# Fitting a nanobody to a PemK-like toxin

An isoleucine on a surface loop, surrounded by nanobody side chains, is the landmark of this site. The target is a PemK-like, MazF-like toxin from a type II toxin-antitoxin system of Mucilaginibacter.

Target sequence: MSFKEGHIVALNFEMPNDGSYLEHPAVIISCDEVYSKDKCYVCVMISGTEQTDRFSFKLDSTMYEKPHIGKKSQVRCHLILYVLEKYILDLQPFNKLTPQAMERLIAHINDATFDAA

Starting nanobody: DVQLVESGGGLVQAGGSLRVSCAASGRGLDDYLFGWFRQAPGKEREFVAAISWDDGSTYYADSVKGRFTISRDSAKNTVYLQMNSLKPEDTAVYYCAAVLDLITADQLPSLRFRYWGQGTQVTVSS

A model of the two together, with the target as the first chain:
Amino acid sequence: MSFKEGHIVALNFEMPNDGSYLEHPAVIISCDEVYSKDKCYVCVMISGTEQTDRFSFKLDSTMYEKPHIGKKSQVRCHLILYVLEKYILDLQPFNKLTPQAMERLIAHINDATFDAA
Amino acid sequence: DVQLVESGGGLVQAGGSLRVSCAASGRGLDDYLFGWFRQAPGKEREFVAAISWDDGSTYYADSVKGRFTISRDSAKNTVYLQMNSLKPEDTAVYYCAAVLDLITADQLPSLRFRYWGQGTQVTVSS
């Protein structure tokens, strides 16, 4: 089963220096057609740091489909990447952002990261 | 890549106490939720307790609530499970485990934890 926009996943990055892997959280922002065409996703990184800047989209308990029990997090709206399906570590997502939270996140990405013209 | 090594298991009489330890190493430990699971012979692995590395929030299975305390020492990168008022039914191999601190409550008892130690045996004699 493919992941959907809003799904929270763990990404696996191979470090070039020593061949080790770095696990990092992300939210899927791409639509189903991206996956159907190229078996990949567009993601934006999640961070647990509390310090914020203009690229921060803070996540609160109301934004999750299921109650989040972990630490407070933010989406780092400038850290956008595409990932092949094989770099998603789990077969199922950790959680999912609500449609309302996704709408706000996409708006923030557009306003902060792309400086809409 | 997180590595977990348990220690401190042993034999204890019912009503006694024991502390098991989990030494963690790797990158980004403060991004992880750490937990203890146990597996008795012939039974499925079950959730015991978990702690968020970053803010210290704790979670317990009903069967151990009030008897067990999970804690951490960030200076030593170590997670502890203090087990008091031990019962013969607490006899099990205790596993330390870790997962990115993104989970929901219904995921705590699951096999969704990414990293696992090799386990330490706790035996409670009657």

All structures and outcomes here come from computed predictions of the interface, not from measurements. Numbering runs sequentially along each chain, with no antibody scheme.

That isoleucine is target Ile69, flanked by Lys66 and Lys71. The nanobody's third binding loop, CDR3, also covers target Pro25 and Phe94. Each variant is compared with the working design, meaning the best so far.

## CDR2 and CDR3 around the target loop

Leucine in place of Tyr59, lysine in place of Leu100 and leucine in place of Arg112 come out far behind in the prediction. Originally, Tyr59 rests on target Ile69, Leu100 lies against target Glu23 and Pro25, and Arg112 hydrogen-bonds to the target Gln92 backbone. The variant has no reliable placement, so the damage cannot be traced to one substitution.

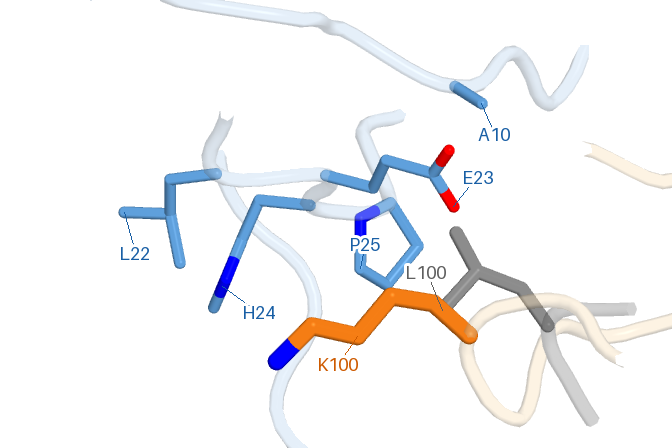
Lysine (orange) in place of Leu100 (gray), with target residues including Glu23 and Pro25 in blue. Here and below, any dashes link polar atoms that lie close in one sampled model; the text follows the consensus of the predictions, so the two can differ.

With tyrosine in place of Ser52 and glutamine in place of Asp55, the nanobody comes out behind. Unlike the serine, Tyr52 engages target Ile69 and Gly70, while position 55 still only grazes target Lys71. However, binder Asp54 leaves that lysine, and binder Ile103 loses its backbone hydrogen bond with target Ile69. The new ring may displace more useful contacts than it adds.

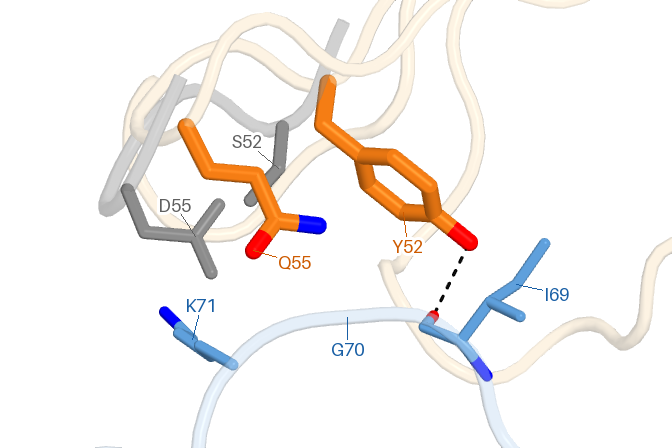
Tyrosine in place of Ser52 and glutamine in place of Asp55, beside target Ile69, Gly70 and Lys71.

Phenylalanine in place of Thr104 and lysine in place of Ala105 fall far behind. The threonine fits against target Lys66 and Pro67, and the alanine against target Ile69. Added bulk or charge may disrupt that fit, though no dependable structure emerges to show how.

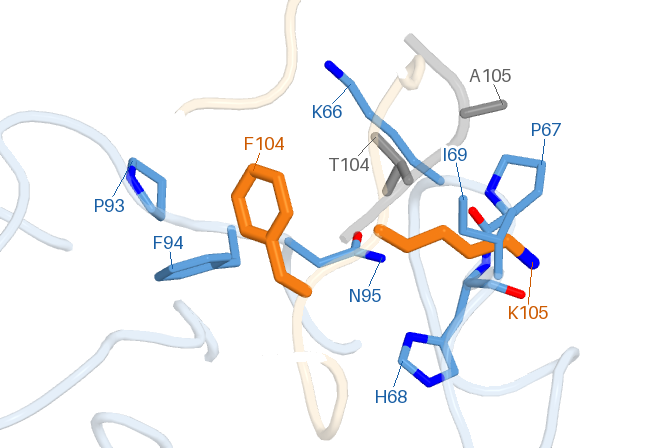
Phenylalanine in place of Thr104 and lysine in place of Ala105, overlaid on the earlier pose near target Lys66, Pro67 and Ile69.

Methionine in place of Leu102 and phenylalanine in place of Ala105 come out ahead in the prediction. Where the leucine met target Pro25 and Phe94, the flexible methionine reaches target Ile8, Pro25 and Tyr64. Binder Phe105 keeps the contact with target Ile69 and adds Pro67. Broader nonpolar packing probably helps, and both substitutions enter the working design.

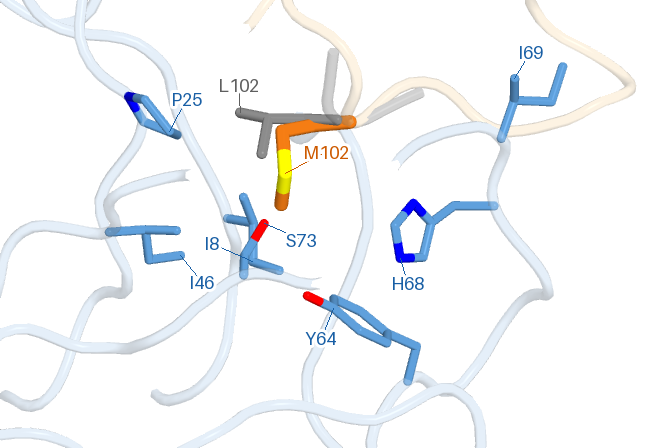
Methionine in place of Leu102, among target Ile8, Pro25, Ile46 and Tyr64.

## The polar and nonpolar faces of CDR3

A variant with threonine in place of Ser52, asparagine in place of Asp106 and histidine in place of Arg112 lands far behind. In the working design, Ser52 merely brushes target Gly70, but Asp106 and Arg112 form salt bridges with target Lys66 and Asp90, respectively. Removing both charges may be why the variant finds no convincing position.

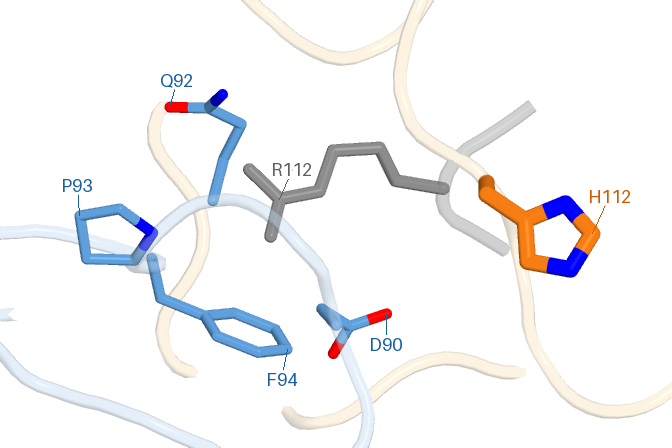
Histidine in place of Arg112, near target Asp90, Gln92, Pro93 and Phe94.

Proline in place of Leu100, leucine in place of Ile103 and lysine in place of Thr104 also come out far behind. Leu100 had covered target Glu23 through Pro25, Ile103 had touched target Phe94 and paired backbones with Ile69, and Thr104 had met target Lys66 and Asn95. The new arrangement is uncertain, but proline could distort CDR3 and lysine could repel target Lys66.

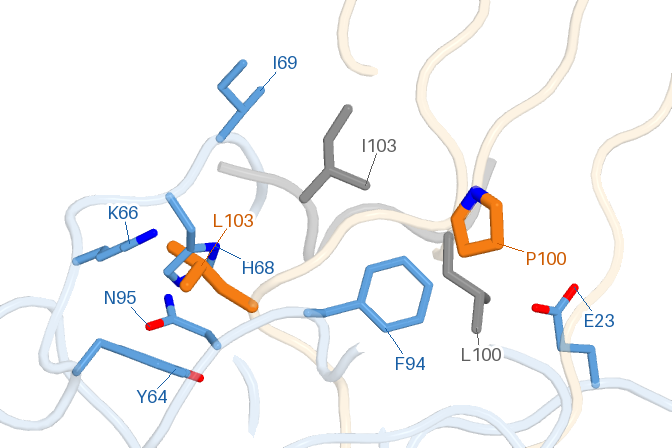
Leucine in place of Ile103 and proline in place of Leu100, overlaid on the earlier pose near target Glu23, Ile69 and Phe94.

Putting arginine in place of Met102, leucine in place of Gln107 and glutamate in place of Leu111 leaves the design far behind, without a trustworthy pose. Arginine brings charge to the methionine's largely nonpolar pocket, and leucine cannot reproduce the glutamine's hydrogen bond to the target Phe94 backbone. Either could be costly, while Leu111 had no steady contact to lose.

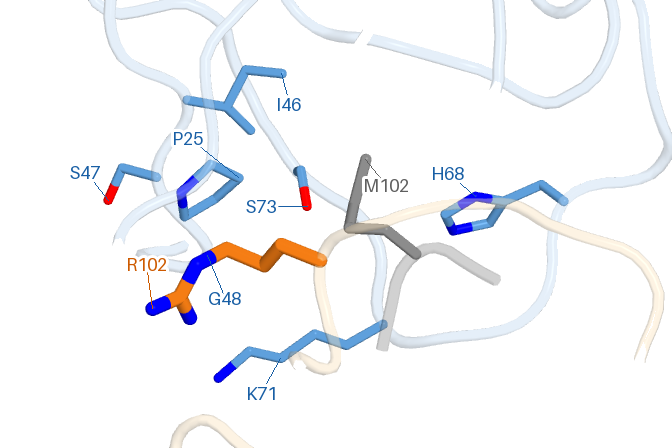
Arginine in place of Met102, near target Pro25, Ile46 and His68.

## CDR1, CDR2 and the neighboring CDR3 contacts

Serine in place of Asp30, threonine in place of Ser52 and tyrosine in place of Asp54 move ahead in the prediction. Position 30 goes from grazing target Lys71 to hydrogen-bonding with it through the binder backbone. Tyr54 keeps the aspartate's contact with that lysine and adds a hydrogen bond to target Glu50, an acid better suited to a hydroxyl than to another negative charge. Position 52 remains marginal. All three are carried forward, with the credit unresolved.

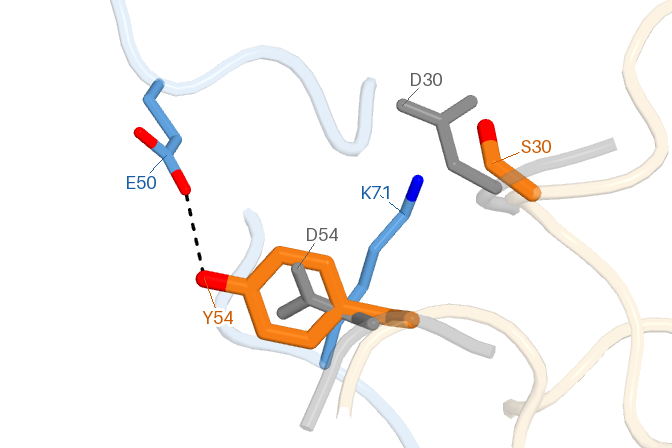
Tyrosine in place of Asp54 and serine in place of Asp30, with target Glu50 and Lys71.

Aspartate in place of Thr52, glutamate in place of Tyr59 and histidine in place of Thr104 come out far behind. Asp52 gains a hydrogen bond to the target Lys71 backbone, and His104 keeps the threonine's partners. Glu59, however, gives up the tyrosine's packing against target Ile69, and binder Asp101 leaves target Gly70. Two new acids probably make poor neighbors for the isoleucine.

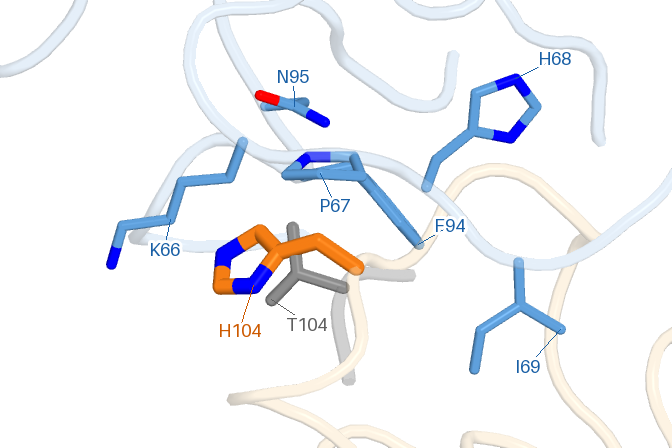
Histidine in place of Thr104, near target Lys66 and Asn95.

With histidine in place of Arg27, tyrosine in place of Leu33 and leucine in place of Tyr54, the variant trails far behind and cannot be placed reliably. Arg27 had paired with target Asp18 and bonded to Ser20, a role that shorter, mostly neutral histidine is unlikely to fill. Tyr33 may crowd target Ile69, which the leucine touched, and Leu54 has no hydroxyl for target Glu50.

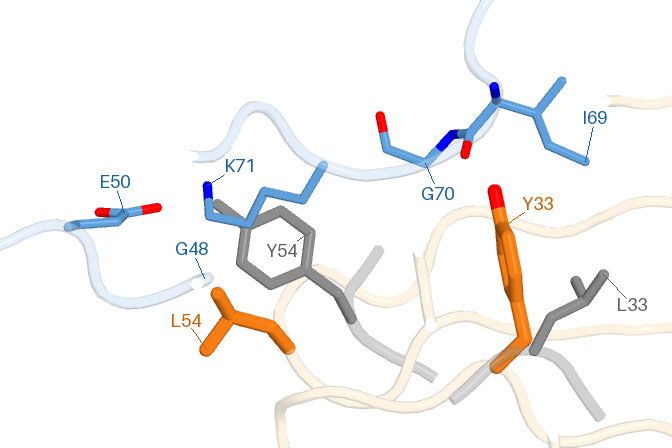
Leucine in place of Tyr54 and tyrosine in place of Leu33, near target Glu50, Ile69 and Lys71.

Threonine in place of Asp101 and phenylalanine in place of Ile103 finish far behind in the prediction. The ring finds a broad patch including target Ala10, Pro25 and Phe94, but the nanobody shifts. Position 103 loses its backbone pairing with target Ile69, position 101 leaves target Gly70, and CDR1 loses bonds to target Lys71 and Glu23. Local packing seems to come at the expense of overall alignment.

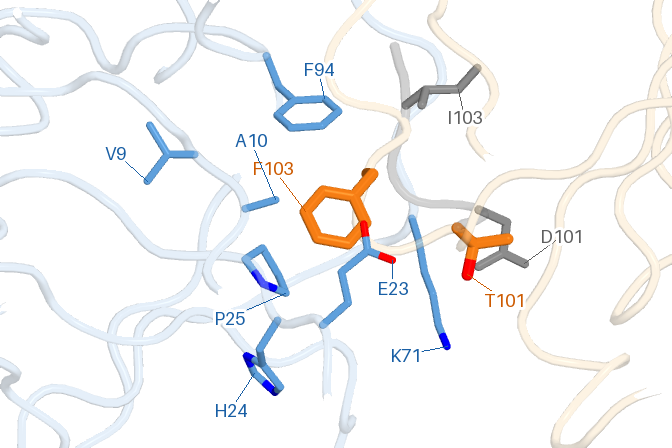
Phenylalanine in place of Ile103 and threonine in place of Asp101, with the old binder overlaid on the new pose near target Ala10, Pro25, Lys71 and Phe94.

Alanine in place of Leu33, arginine in place of Ser57 and threonine in place of Pro109 come out ahead. Arg57 reaches the backbone of target Ile69 and Gly70, forming hydrogen bonds where serine had no stable contact. Ala33 and Leu108 draw back from target Ile69 as binder Thr52 and Ile103 close in. Position 109 stays off the interface, and binder Arg112 loses its salt bridge. The rearranged grip on the loop may explain the gain, and all three substitutions are kept.

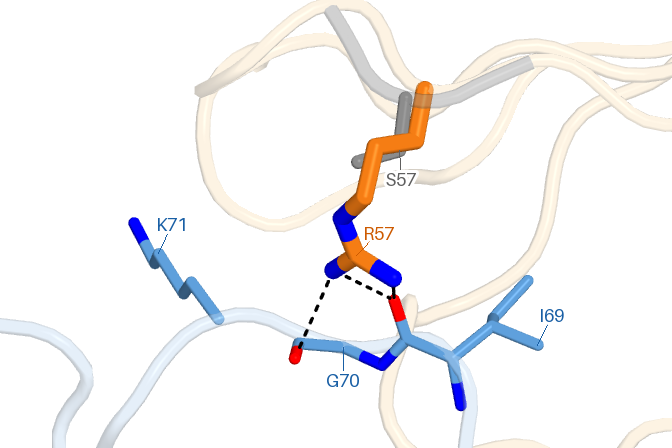
Arginine in place of Ser57, beside target Ile69, Gly70 and Lys71.

## The target loop and its adjoining strands

Leucine in place of Asp31, serine in place of Arg57 and glycine in place of Phe105 put the variant behind. Leu31 trades a salt bridge with target Lys71 for contact with target His24, Ser57 drops the bonds to the target backbone, and Gly105 only skims target Pro67 and Ile69. Binder Asp106 also loses its salt bridge. New packing elsewhere apparently fails to compensate.

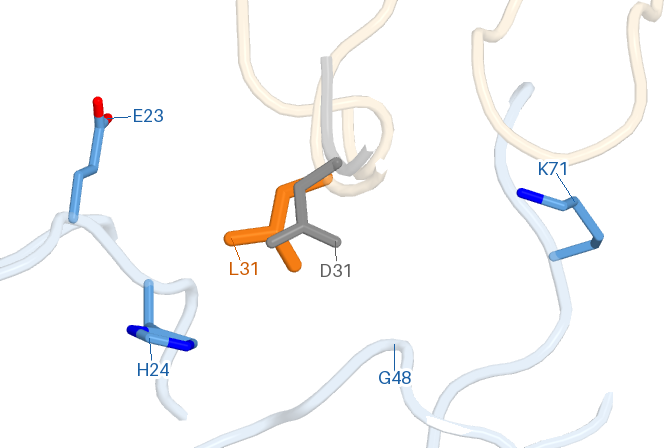
Leucine in place of Asp31, near target His24 and Lys71.

Serine in place of Thr52 and valine in place of Leu100 come out behind as well. Position 52 still meets target Ile69, while the shorter valine keeps target Glu23 but exchanges Pro25 for Phe94. Losing the proline may matter, but with other contacts gained, the structure offers no clear explanation.

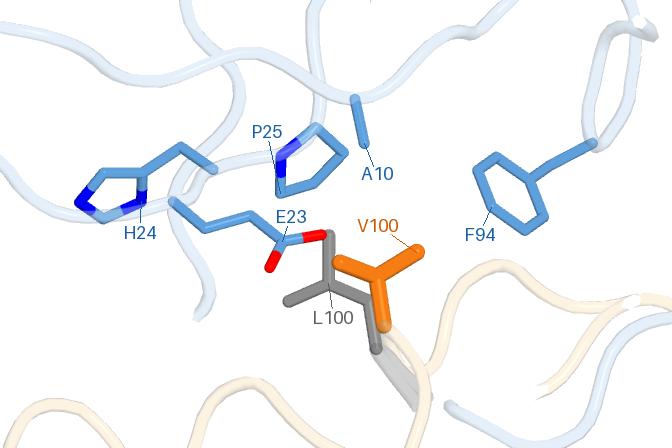
Valine in place of Leu100, near target Glu23, Pro25 and Phe94.

Combining phenylalanine in place of Tyr54, glycine in place of Phe105 and arginine in place of Gln107 sends the design far behind. Phe54 still lies against target Lys71 but cannot bond to Glu50. Gly105 surrenders most of the packing on the target loop, and Arg107 loses the glutamine's hold on target Phe94. These separate losses plausibly add up.

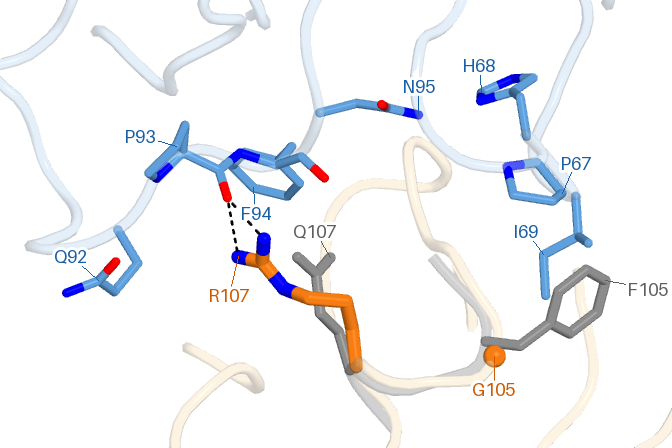
Glycine in place of Phe105 and arginine in place of Gln107, near target Pro67, Ile69 and Phe94.

Asparagine in place of Thr52, aspartate in place of Tyr54 and serine in place of Arg57 come out about level, so the working design stands. Asn52 stays against target Ile69, while positions 54 and 57 lose their hydrogen bonds. New packing by binder Ala33 on target Ile69, and by binder Val99 and Met102 on target Phe94, may compensate. Neither Tyr54 nor Arg57 therefore looks indispensable.

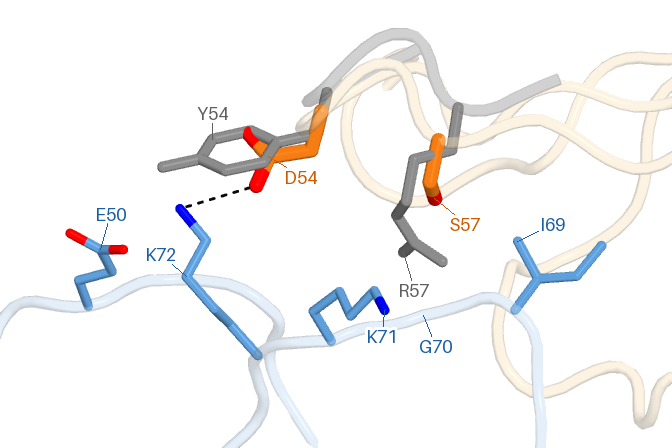
Serine in place of Arg57 and aspartate in place of Tyr54, near target Glu50, Ile69 and Lys71.

## The whole interface

The best design overall carries Ser30, Ala33, Thr52, Tyr54, Arg57, Met102, Phe105 and Thr109. It comes out far ahead of the start, with a confidently predicted interface.

Final nanobody: DVQLVESGGGLVQAGGSLRVSCAASGRGLSDYAFGWFRQAPGKEREFVAAITWYDGRTYYADSVKGRFTISRDSAKNTVYLQMNSLKPEDTAVYYCAAVLDMITFDQLTSLRFRYWGQGTQVTVSS

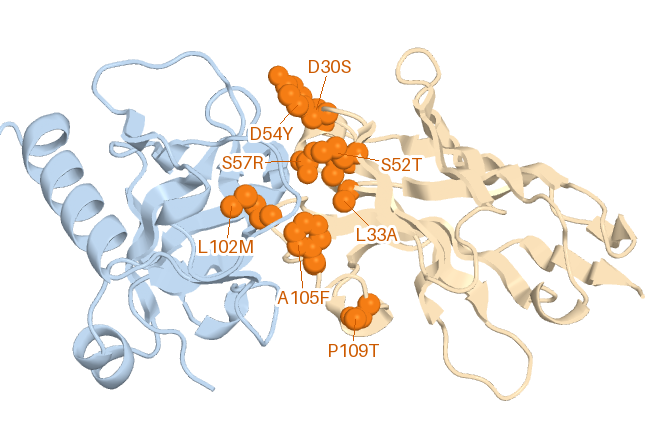
The final complex, with the target pale blue, the binder pale orange and side chains that differ from the start as orange spheres.

The predictions favor a nonpolar CDR3 core: leucine at 100 against target Pro25, methionine at 102 reaching target Ile8, Ile46 and Tyr64, isoleucine at 103 pairing backbones with target Ile69, and phenylalanine at 105 over target Pro67 and Ile69. Binder Tyr59 covers the same isoleucine.

Around that core, they favor acids at binder positions 31 and 106 for target Lys71 and Lys66, arginines at 27 and 114 for the target's acids, and Gln107 and Arg112 to bond with its backbone. Binder positions 52, 54 and 57 allow more than one solution.

Because substitutions came in groups, these preferences are inferences. On that basis, the predictions favor avoiding new charges in the core or at binder position 59, glycine at 105, and bulky groups that break the backbone pairing with target Ile69.